# Reading the interface between a minibinder and a MerR-type domain

A phenylalanine sits on one helix of the target, an HTH merR-type domain-containing protein, offering an aromatic ring amid many lysines and other polar side chains. The binder facing this site is a helical miniprotein of 64 residues.

Target sequence: MLTLEKYYIDYVAEICNISKSRLRFYEKKEILKFIERDSNNKRLYSKDDIEMIKFIKCLSTLNMTLKEIKKNTNMLYEKKTDVKTILTLHLEVLNTKKASLTKQINILEKELKQI

Starting binder sequence: NPLTENEIQLLKALRKDPDFRAYAAEKWREYLERKARRGPDNDITDADELINAFFEYQDKEKEQ

Co-folded model of the target and the binder:
Amino acid sequence: MLTLEKYYIDYVAEICNISKSRLRFYEKKEILKFIERDSNNKRLYSKDDIEMIKFIKCLSTLNMTLKEIKKNTNMLYEKKTDVKTILTLHLEVLNTKKASLTKQINILEKELKQI
Amino acid sequence: NPLTENEIQLLKALRKDPDFRAYAAEKWREYLERKARRGPDNDITDADELINAFFEYQDKEKEQ
């Protein structure tokens, strides 16, 4: 019988390069859910929890709002979406912003040439 | 209502760290643009968004 490995918050914070305060915050806001506790009430993270933490950190780096991140993690826990769908939809958002910024840059460059 | 510990630390950073103030201002402008396209009803507040930005700033400093 295989036993699933669990990890304490200090190890998880180190390997995910994320503060313990940030991890506790995500749990408090129910962005990160279903974290187990040991008999001393210390958090026990699974490998799946670590992957979720890395994914949340990735979404934050991609300028997704915390409100949007919470929607997406909750839909992942409820199996209503997957990582590929979330990233594909956000890529469309970023591409739309890129096109808009490109248009603004072109307008500004033309204005600067006329001075 | 009394401030949470995270809110207290956020306010201290905003007061004392000019680099974080610049970072927070940029994140806040981006947030306002996205806020007009509000998604599902959940309890994430504007303060929570700034707290998350503060954590991101702190974690990036540790990567240097």
């Amino acid at each position: 019988m295989l036993t699933l490995e669990k990890y304490y918050i200090d190890y998880v914070a180190e390997i995910c390069n994320i503060s313990k305060s940030r991890l506790r915050f995500y749990e408090k806001k129910e962005i990160l859910k279903f974290i187990e506790r040991d008999s001393n009430n210390k958090r026990l993270y699974s490998k799946d929890d670590i992957e979720m933490i890395k994914f949340i950190k990735c979404l934050s780096t991609l300028n997704m709002t915390l409100k949007e991140i919470k929607k997406n993690t909750n839909m992942l826990y409820e199996k209503k979406t997957d990582v590929k769908t979330i990233l594909t939809l956000h890529l469309e958002v970023l591409n739309t912003k890129k096109a808009s910024l490109t248009k603004q840059i072109n307008i500004l460059e033309k204005e600067l040439k006329q001075i | 209502n009394p401030l949470t510990e995270n809110e207290i630390q956020l306010l201290k950073a905003l007061r004392k760290d000019p680099d974080f103030r610049a970072y927070a201002a940029e994140k806040w402008r981006e947030y306002l643009e996205r806020k007009a396209r509000r998604g599902p009803d959940n309890d994430i507040t504007d303060a929570d968004e700034l707290i998350n930005a503060f954590f991101e700033y702190q974690d990036k400093e540790k990567e240097q």

All structures and binding effects here are computed, and none is measured by experiment. Each design is made from the reference, meaning the best design so far, and compared with it. Changes carry forward only when a design becomes the reference.

## Design 1

Problem. The binder takes tryptophan in place of Asp48 and methionine in place of Asn52. Asp48 rests on target Phe25 and forms a salt bridge with Lys29, while Asn52 hydrogen-bonds to target Tyr26 and Ser60 and touches Leu66. How do larger, less polar side chains fare?

Solution. Predicted binding is far weaker, and no reliable bound arrangement emerges. Lost polar pairing or added bulk could be responsible, at either position.

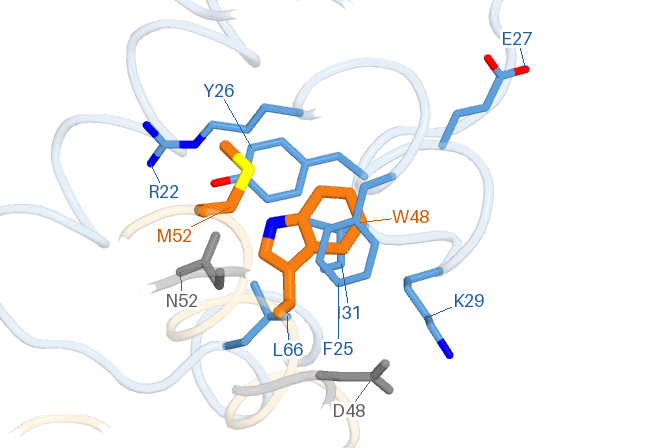
Trp48 and Met52 overlaid on the reference pose near target Phe25, Tyr26, Lys29 and Leu66, with old side chains gray, new ones orange and target residues blue. Here and below, any dashes link polar atoms that lie close in one sampled model; only those that persist from model to model count as bonds in the text.

## Design 2

Problem. Binder Pro40, in a loop, only grazes target Lys67. What happens with glutamine in place of Pro40?

Solution. The design ranks lower, and its placement is uncertain. So faint a contact does not explain the loss, though the loop may accommodate longer side chains poorly.

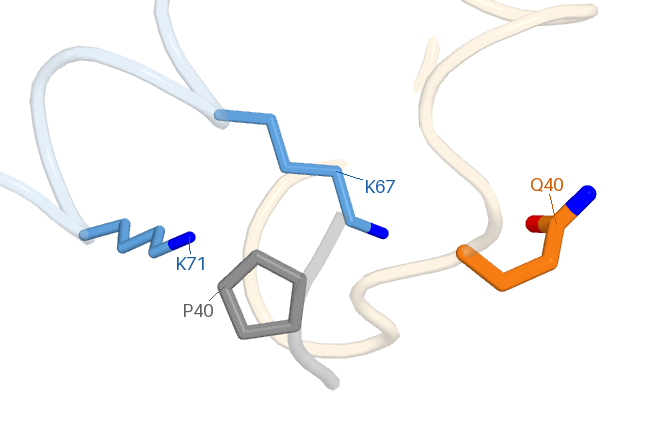
Gln40 overlaid on the reference pose near target Lys67 and Lys71.

## Design 3

Problem. The binder gets arginine in place of Glu26, which has no lasting target contact, and histidine in place of Arg38, a loop residue brushing target Lys67. What follows?

Solution. Predicted affinity is higher, and this design becomes the reference. Arg26 also finds no steady partner, while His38 lightly touches target Glu68. Removing a positive charge near Lys67 may help, but the contacts explain little and neither change is tested alone.

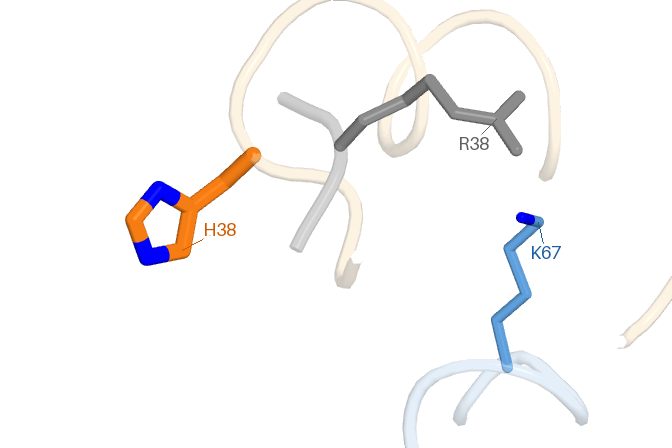
Histidine in place of Arg38, beside target Lys67.

## Design 4

Problem. Binder Arg34 lies against target Asn63 and Thr65, hydrogen-bonding to the Asn63 backbone. Binder Phe55 covers target Ser21, Arg22 and Phe25. What comes of threonine in place of Arg34 and methionine in place of Phe55?

Solution. The pair is predicted to impair binding severely, leaving no dependable model of the complex. Flexible methionine may be a poor substitute for a flat ring against Phe25, although threonine could also contribute.

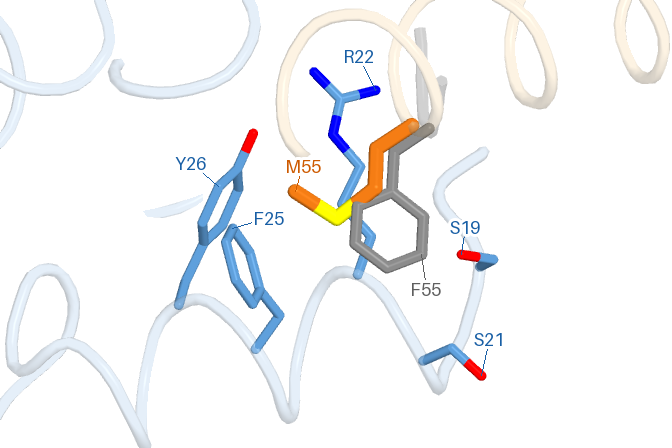
Met55 overlaid on the reference pose near target Ser21, Arg22 and Phe25.

## Design 5

Problem. In the current reference, binder Pro40 leans on target Lys67 and Lys71. Does glycine in place of Pro40 matter?

Solution. Predicted binding is about the same, so the reference stays. Gly40 only skims Lys67, while binder Glu33 gains a salt bridge to target Lys97. The proline ring appears dispensable.

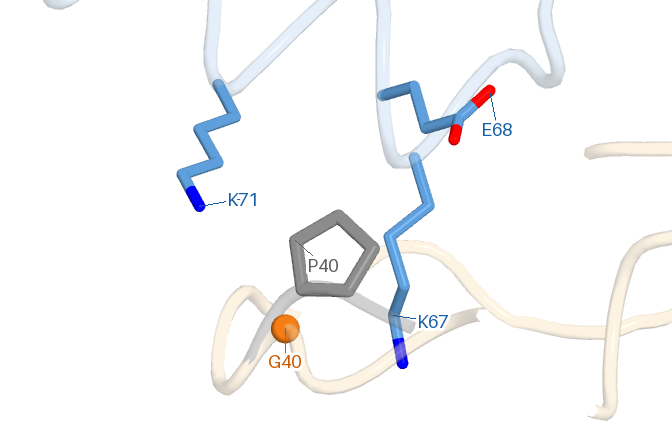
Glycine in place of Pro40, near target Lys67, Glu68 and Lys71.

## Design 6

Problem. The binder's second helix receives asparagine in place of Tyr31 and leucine in place of Arg34. Both old residues touch target Thr65, and Arg34 also bonds to the backbone of target Asn63. How does this rank?

Solution. It ranks far lower, with no trustworthy placement. Asparagine probably cannot cover Thr65 as the tyrosine ring does, but its effect is entangled with leucine's.

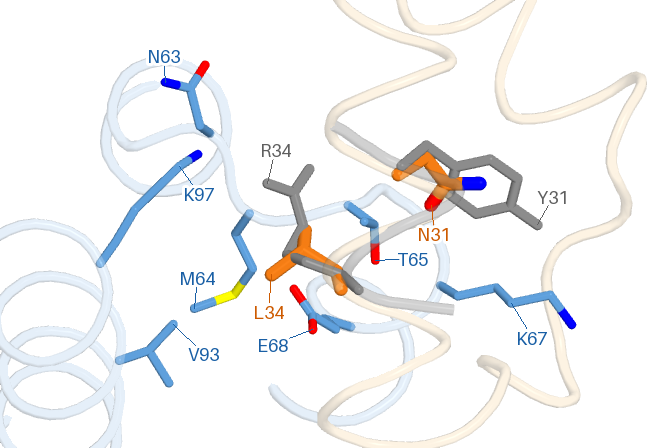
Asn31 and Leu34 overlaid on the reference pose near target Asn63, Thr65 and Glu68.

## Design 7

Problem. Glu30, on the binder's second helix, scarcely reaches target Asn63. What does leucine in place of Glu30 do?

Solution. The change is predicted to improve binding and joins the reference. Leu30 settles against Asn63, while binder Arg34 loses its backbone bond there and gains contact with target Glu68. Leucine likely helps by favoring a helix and adding packing without burying a charge.

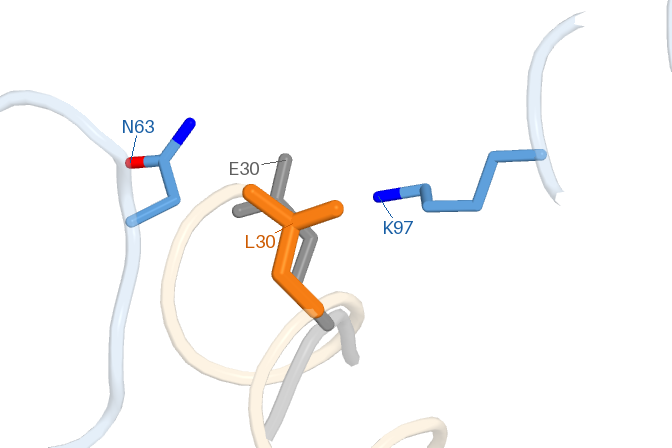
Leucine in place of Glu30, near target Asn63 and Lys97.

## Design 8

Problem. This binder has tryptophan in place of Pro40 and leucine in place of Asp59. Pro40 grazes target Lys67. Asp59 touches target Ile18, hydrogen-bonds to the Ser19 backbone and forms a salt bridge with Arg22. What is the effect?

Solution. Predicted affinity is much lower, and the new contacts cannot be assigned. Leucine can make neither of aspartate's polar interactions, a plausible cause, though bulky tryptophan may also disturb the loop.

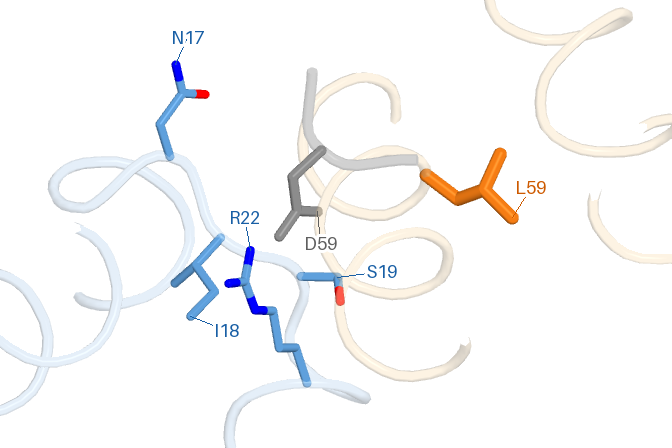
Leu59 overlaid on the reference pose near target Ile18, Ser19 and Arg22.

## Design 9

Problem. Glutamate in place of Asp59 lengthens the binder side chain that meets target Ile18, Ser19 and Arg22 while keeping its charge. How does it compare?

Solution. Predicted binding is far weaker, without a well-defined complex. Charge alone seems insufficient: the extra methylene probably keeps the carboxylate from engaging the Ser19 backbone and Arg22 together.

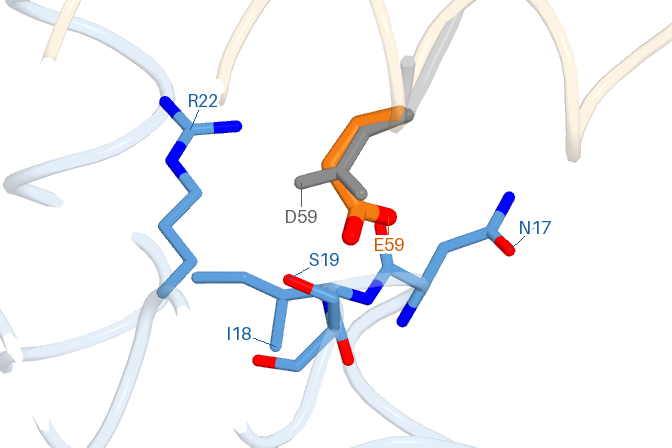
Glu59 overlaid on the reference pose near target Ile18, Ser19 and Arg22.

## Design 10

Problem. The binder takes glycine in place of Asp43 and threonine in place of Glu63. The old residues, both outside the helices, form salt bridges with target Lys70 and Lys57, respectively. What happens?

Solution. The design ranks far higher and becomes the reference. Gly43 just brushes target Lys29, and Thr63 grazes target Thr61 and Asn63. Meanwhile, binder His38 gains a hydrogen bond to target Thr65 and nestles against Thr65 and Lys67. Glycine may let the loop settle more favorably, but the credit cannot be divided between the changes.

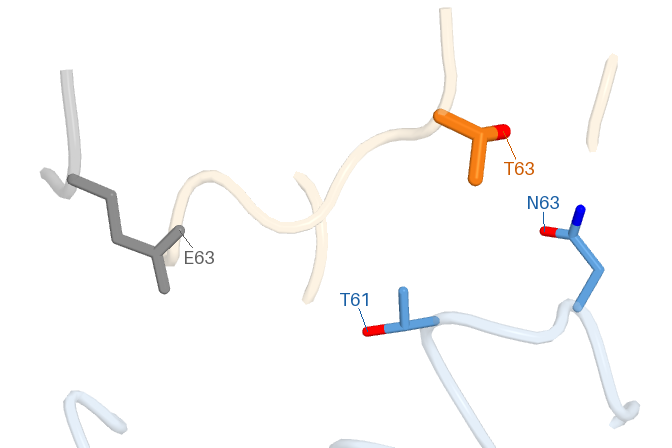
Threonine in place of Glu63 near target Thr61 and Asn63, with the old binder overlaid on the new pose.

## Design 11

Problem. Binder Arg34 now touches target Thr65 and forms a salt bridge with Glu68. What results from asparagine in place of Arg34?

Solution. Predicted affinity is essentially unchanged, and the reference keeps arginine. Asn34 hydrogen-bonds to target Lys97, which loses its salt bridge to binder Glu33. Arginine thus seems replaceable here, raising suspicion of the changes at Phe55 and Tyr31 in designs 4 and 6 without settling the matter.

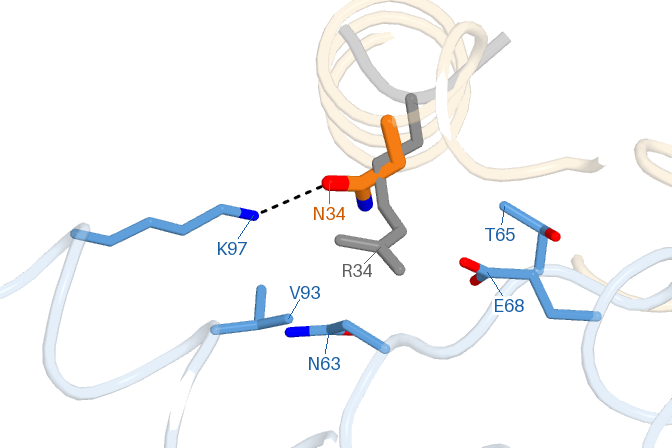
Asparagine in place of Arg34, near target Thr65, Glu68 and Lys97.

## Design 12

Problem. Binder Phe55 lies over target Ser21, Arg22 and Phe25, and binder Thr63 faintly contacts target Thr61 and Asn63. How do tyrosine in place of Phe55 and asparagine in place of Thr63 fare?

Solution. Together they are predicted to impair binding. Tyr55 keeps the same partners, and the new asparagine grazes target Asn17. Binder Arg37 gains contact with target Val93, while binder Glu56 loses its packing against target Ser60. The added hydroxyl may fit poorly, but the contacts identify no clear cause.

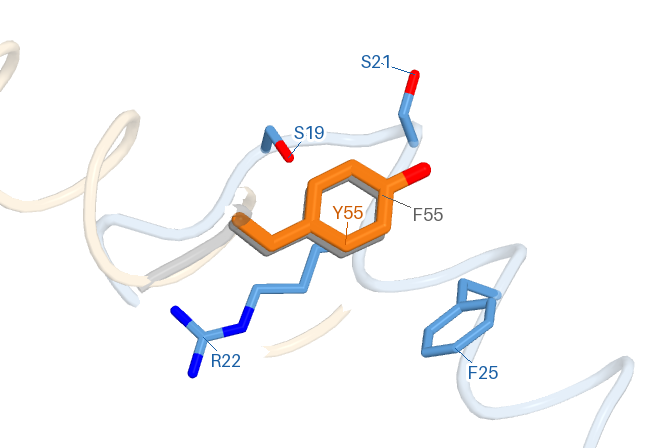
Tyrosine in place of Phe55, near target Ser21, Arg22 and Phe25.

## Design 13

Problem. The binder carries alanine in place of Ile44 and threonine in place of Glu49. Ile44 sits among target Lys29, Leu66, Lys67 and Lys70. Glu49 rests on target Thr65 and Leu66 and hydrogen-bonds to the backbone of Leu66 and Lys67. What does shortening both do?

Solution. The design ranks much lower and cannot be placed reliably. Alanine probably leaves a hydrophobic gap, and threonine may fall short of the backbone. Either could account for the loss.

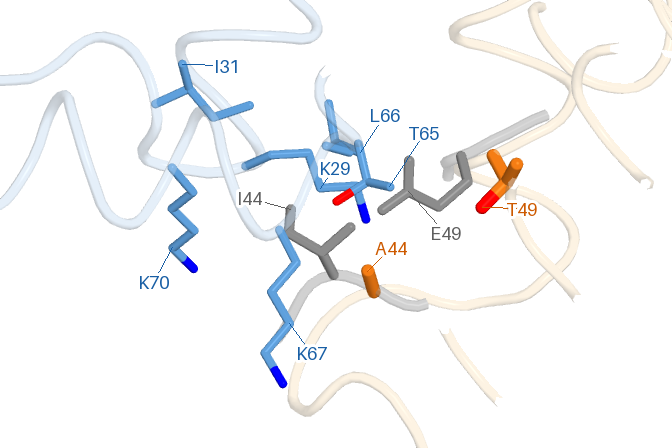
Ala44 and Thr49 near target Lys29, Thr65, Leu66, Lys67 and Lys70.

## Design 14

Problem. Binder Glu49 reaches past target Thr65 to the backbone of Leu66 and Lys67. What about aspartate in place of Glu49 alone?

Solution. Predicted binding is weaker. Asp49 keeps the bond to Leu66 but loses the one to Lys67, along with the packing. Glutamate's length appears necessary to engage this stretch fully.

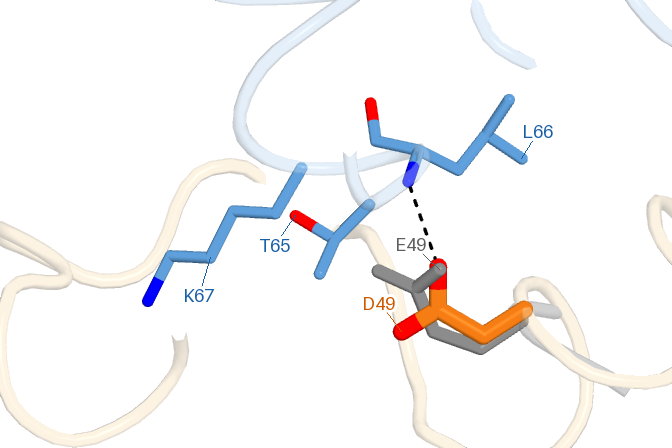
Aspartate in place of Glu49, near target Thr65, Leu66 and Lys67.

## Design 15

Problem. Lys27, on the binder's second helix, hydrogen-bonds to target Asn63. How does serine in place of Lys27 compare?

Solution. Predicted affinity is far lower, and the bound geometry is unresolved. Serine can form hydrogen bonds too, but is probably too short to span the gap.

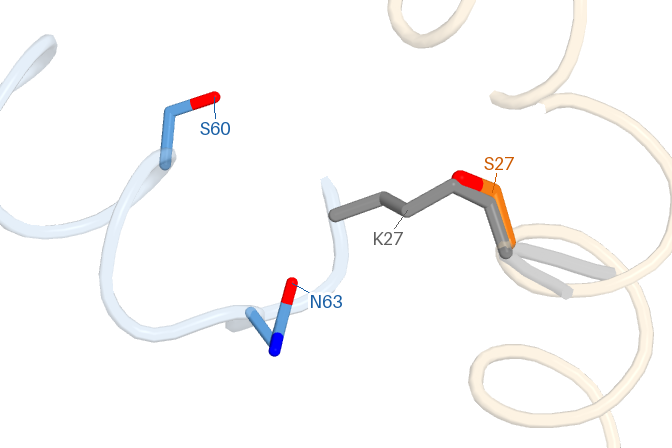
Ser27 overlaid on the reference pose near target Ser60 and Asn63.

## Design 16

Problem. The binder gets histidine in place of Asn6 and leucine in place of Asp48. Asn6, on the first helix, skims target Phe25, while Asp48 rests on that ring and pairs with target Lys29. What follows?

Solution. These changes are predicted to impair binding greatly, and no convincing complex results. As in design 1, losing the salt bridge to Lys29 is a likely contributor, though Asp48 is never changed alone.

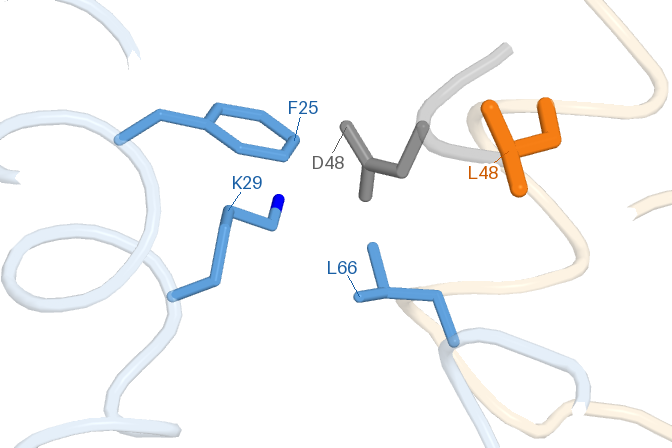
Leu48 overlaid on the reference pose near target Phe25, Lys29 and Leu66.

## Design 17

Problem. Glu56, on the binder's third helix, touches and hydrogen-bonds to target Ser60. What is the effect of glutamine in place of Glu56?

Solution. The design ranks lower. Gln56 still touches Ser60 and bonds to the target backbone at Ser60 and Met64, and binder Asn6 gains bonds to target Ser21. However, binder Leu30, Tyr31 and Glu33 lose their respective contacts with target Asn63, Thr65 and Lys97. The binder may shift at the second helix's expense, and losing negative charge near a basic surface may add to the cost.

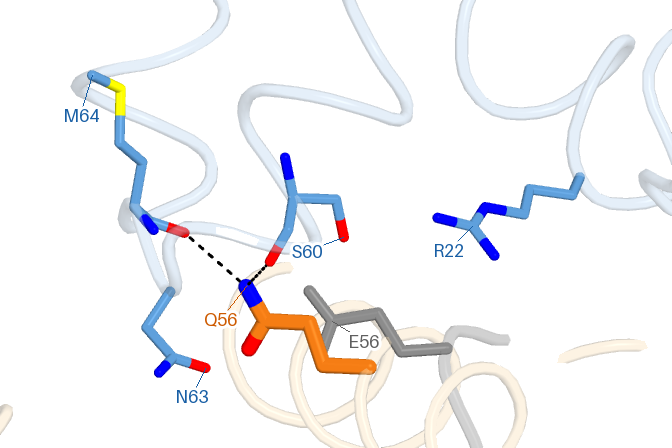
Glutamine in place of Glu56, near target Arg22, Ser60, Asn63 and Met64.

## What the target wants

The best overall is design 10, whose predicted binding is far stronger than the start's. It carries Arg26, Leu30, His38, Gly43 and Thr63, and its interface is modelled with confidence.

Final binder sequence: NPLTENEIQLLKALRKDPDFRAYAARKWRLYLERKARHGPDNGITDADELINAFFEYQDKEKTQ

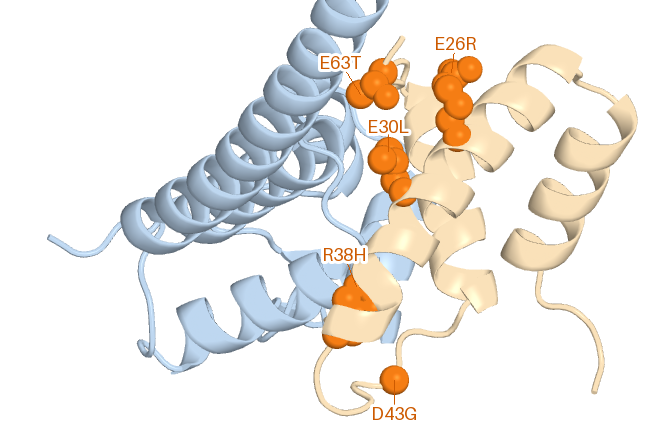
The final complex, with the target pale blue, the binder pale orange and side chains that differ from the start as orange spheres.

On the binder's third helix, the predictions favor acids of particular lengths: short Asp59 for target Ser19 and Arg22, and longer Glu49 for the target backbone at Leu66 and Lys67. They also prefer Glu56 to its amide beside target Ser60. On the second helix, they favor the long donor Lys27 and nonpolar Leu30 at target Asn63.

Paired changes suggest, less firmly, keeping binder Phe55 and Asp48 around target Phe25, aromatic Tyr31 on target Thr65, and hydrophobic Ile44 beside target Leu66. The same caution applies to His38 and Gly43 in the binder's loop.

Some salt bridges appear expendable, including those from binder positions 34, 43 and 63. The predictions argue mainly against resizing the acids that bind the target backbone, shortening Lys27 or enlarging position 40, and more tentatively against putting hydrophobic side chains at polar positions 48, 52 and 59.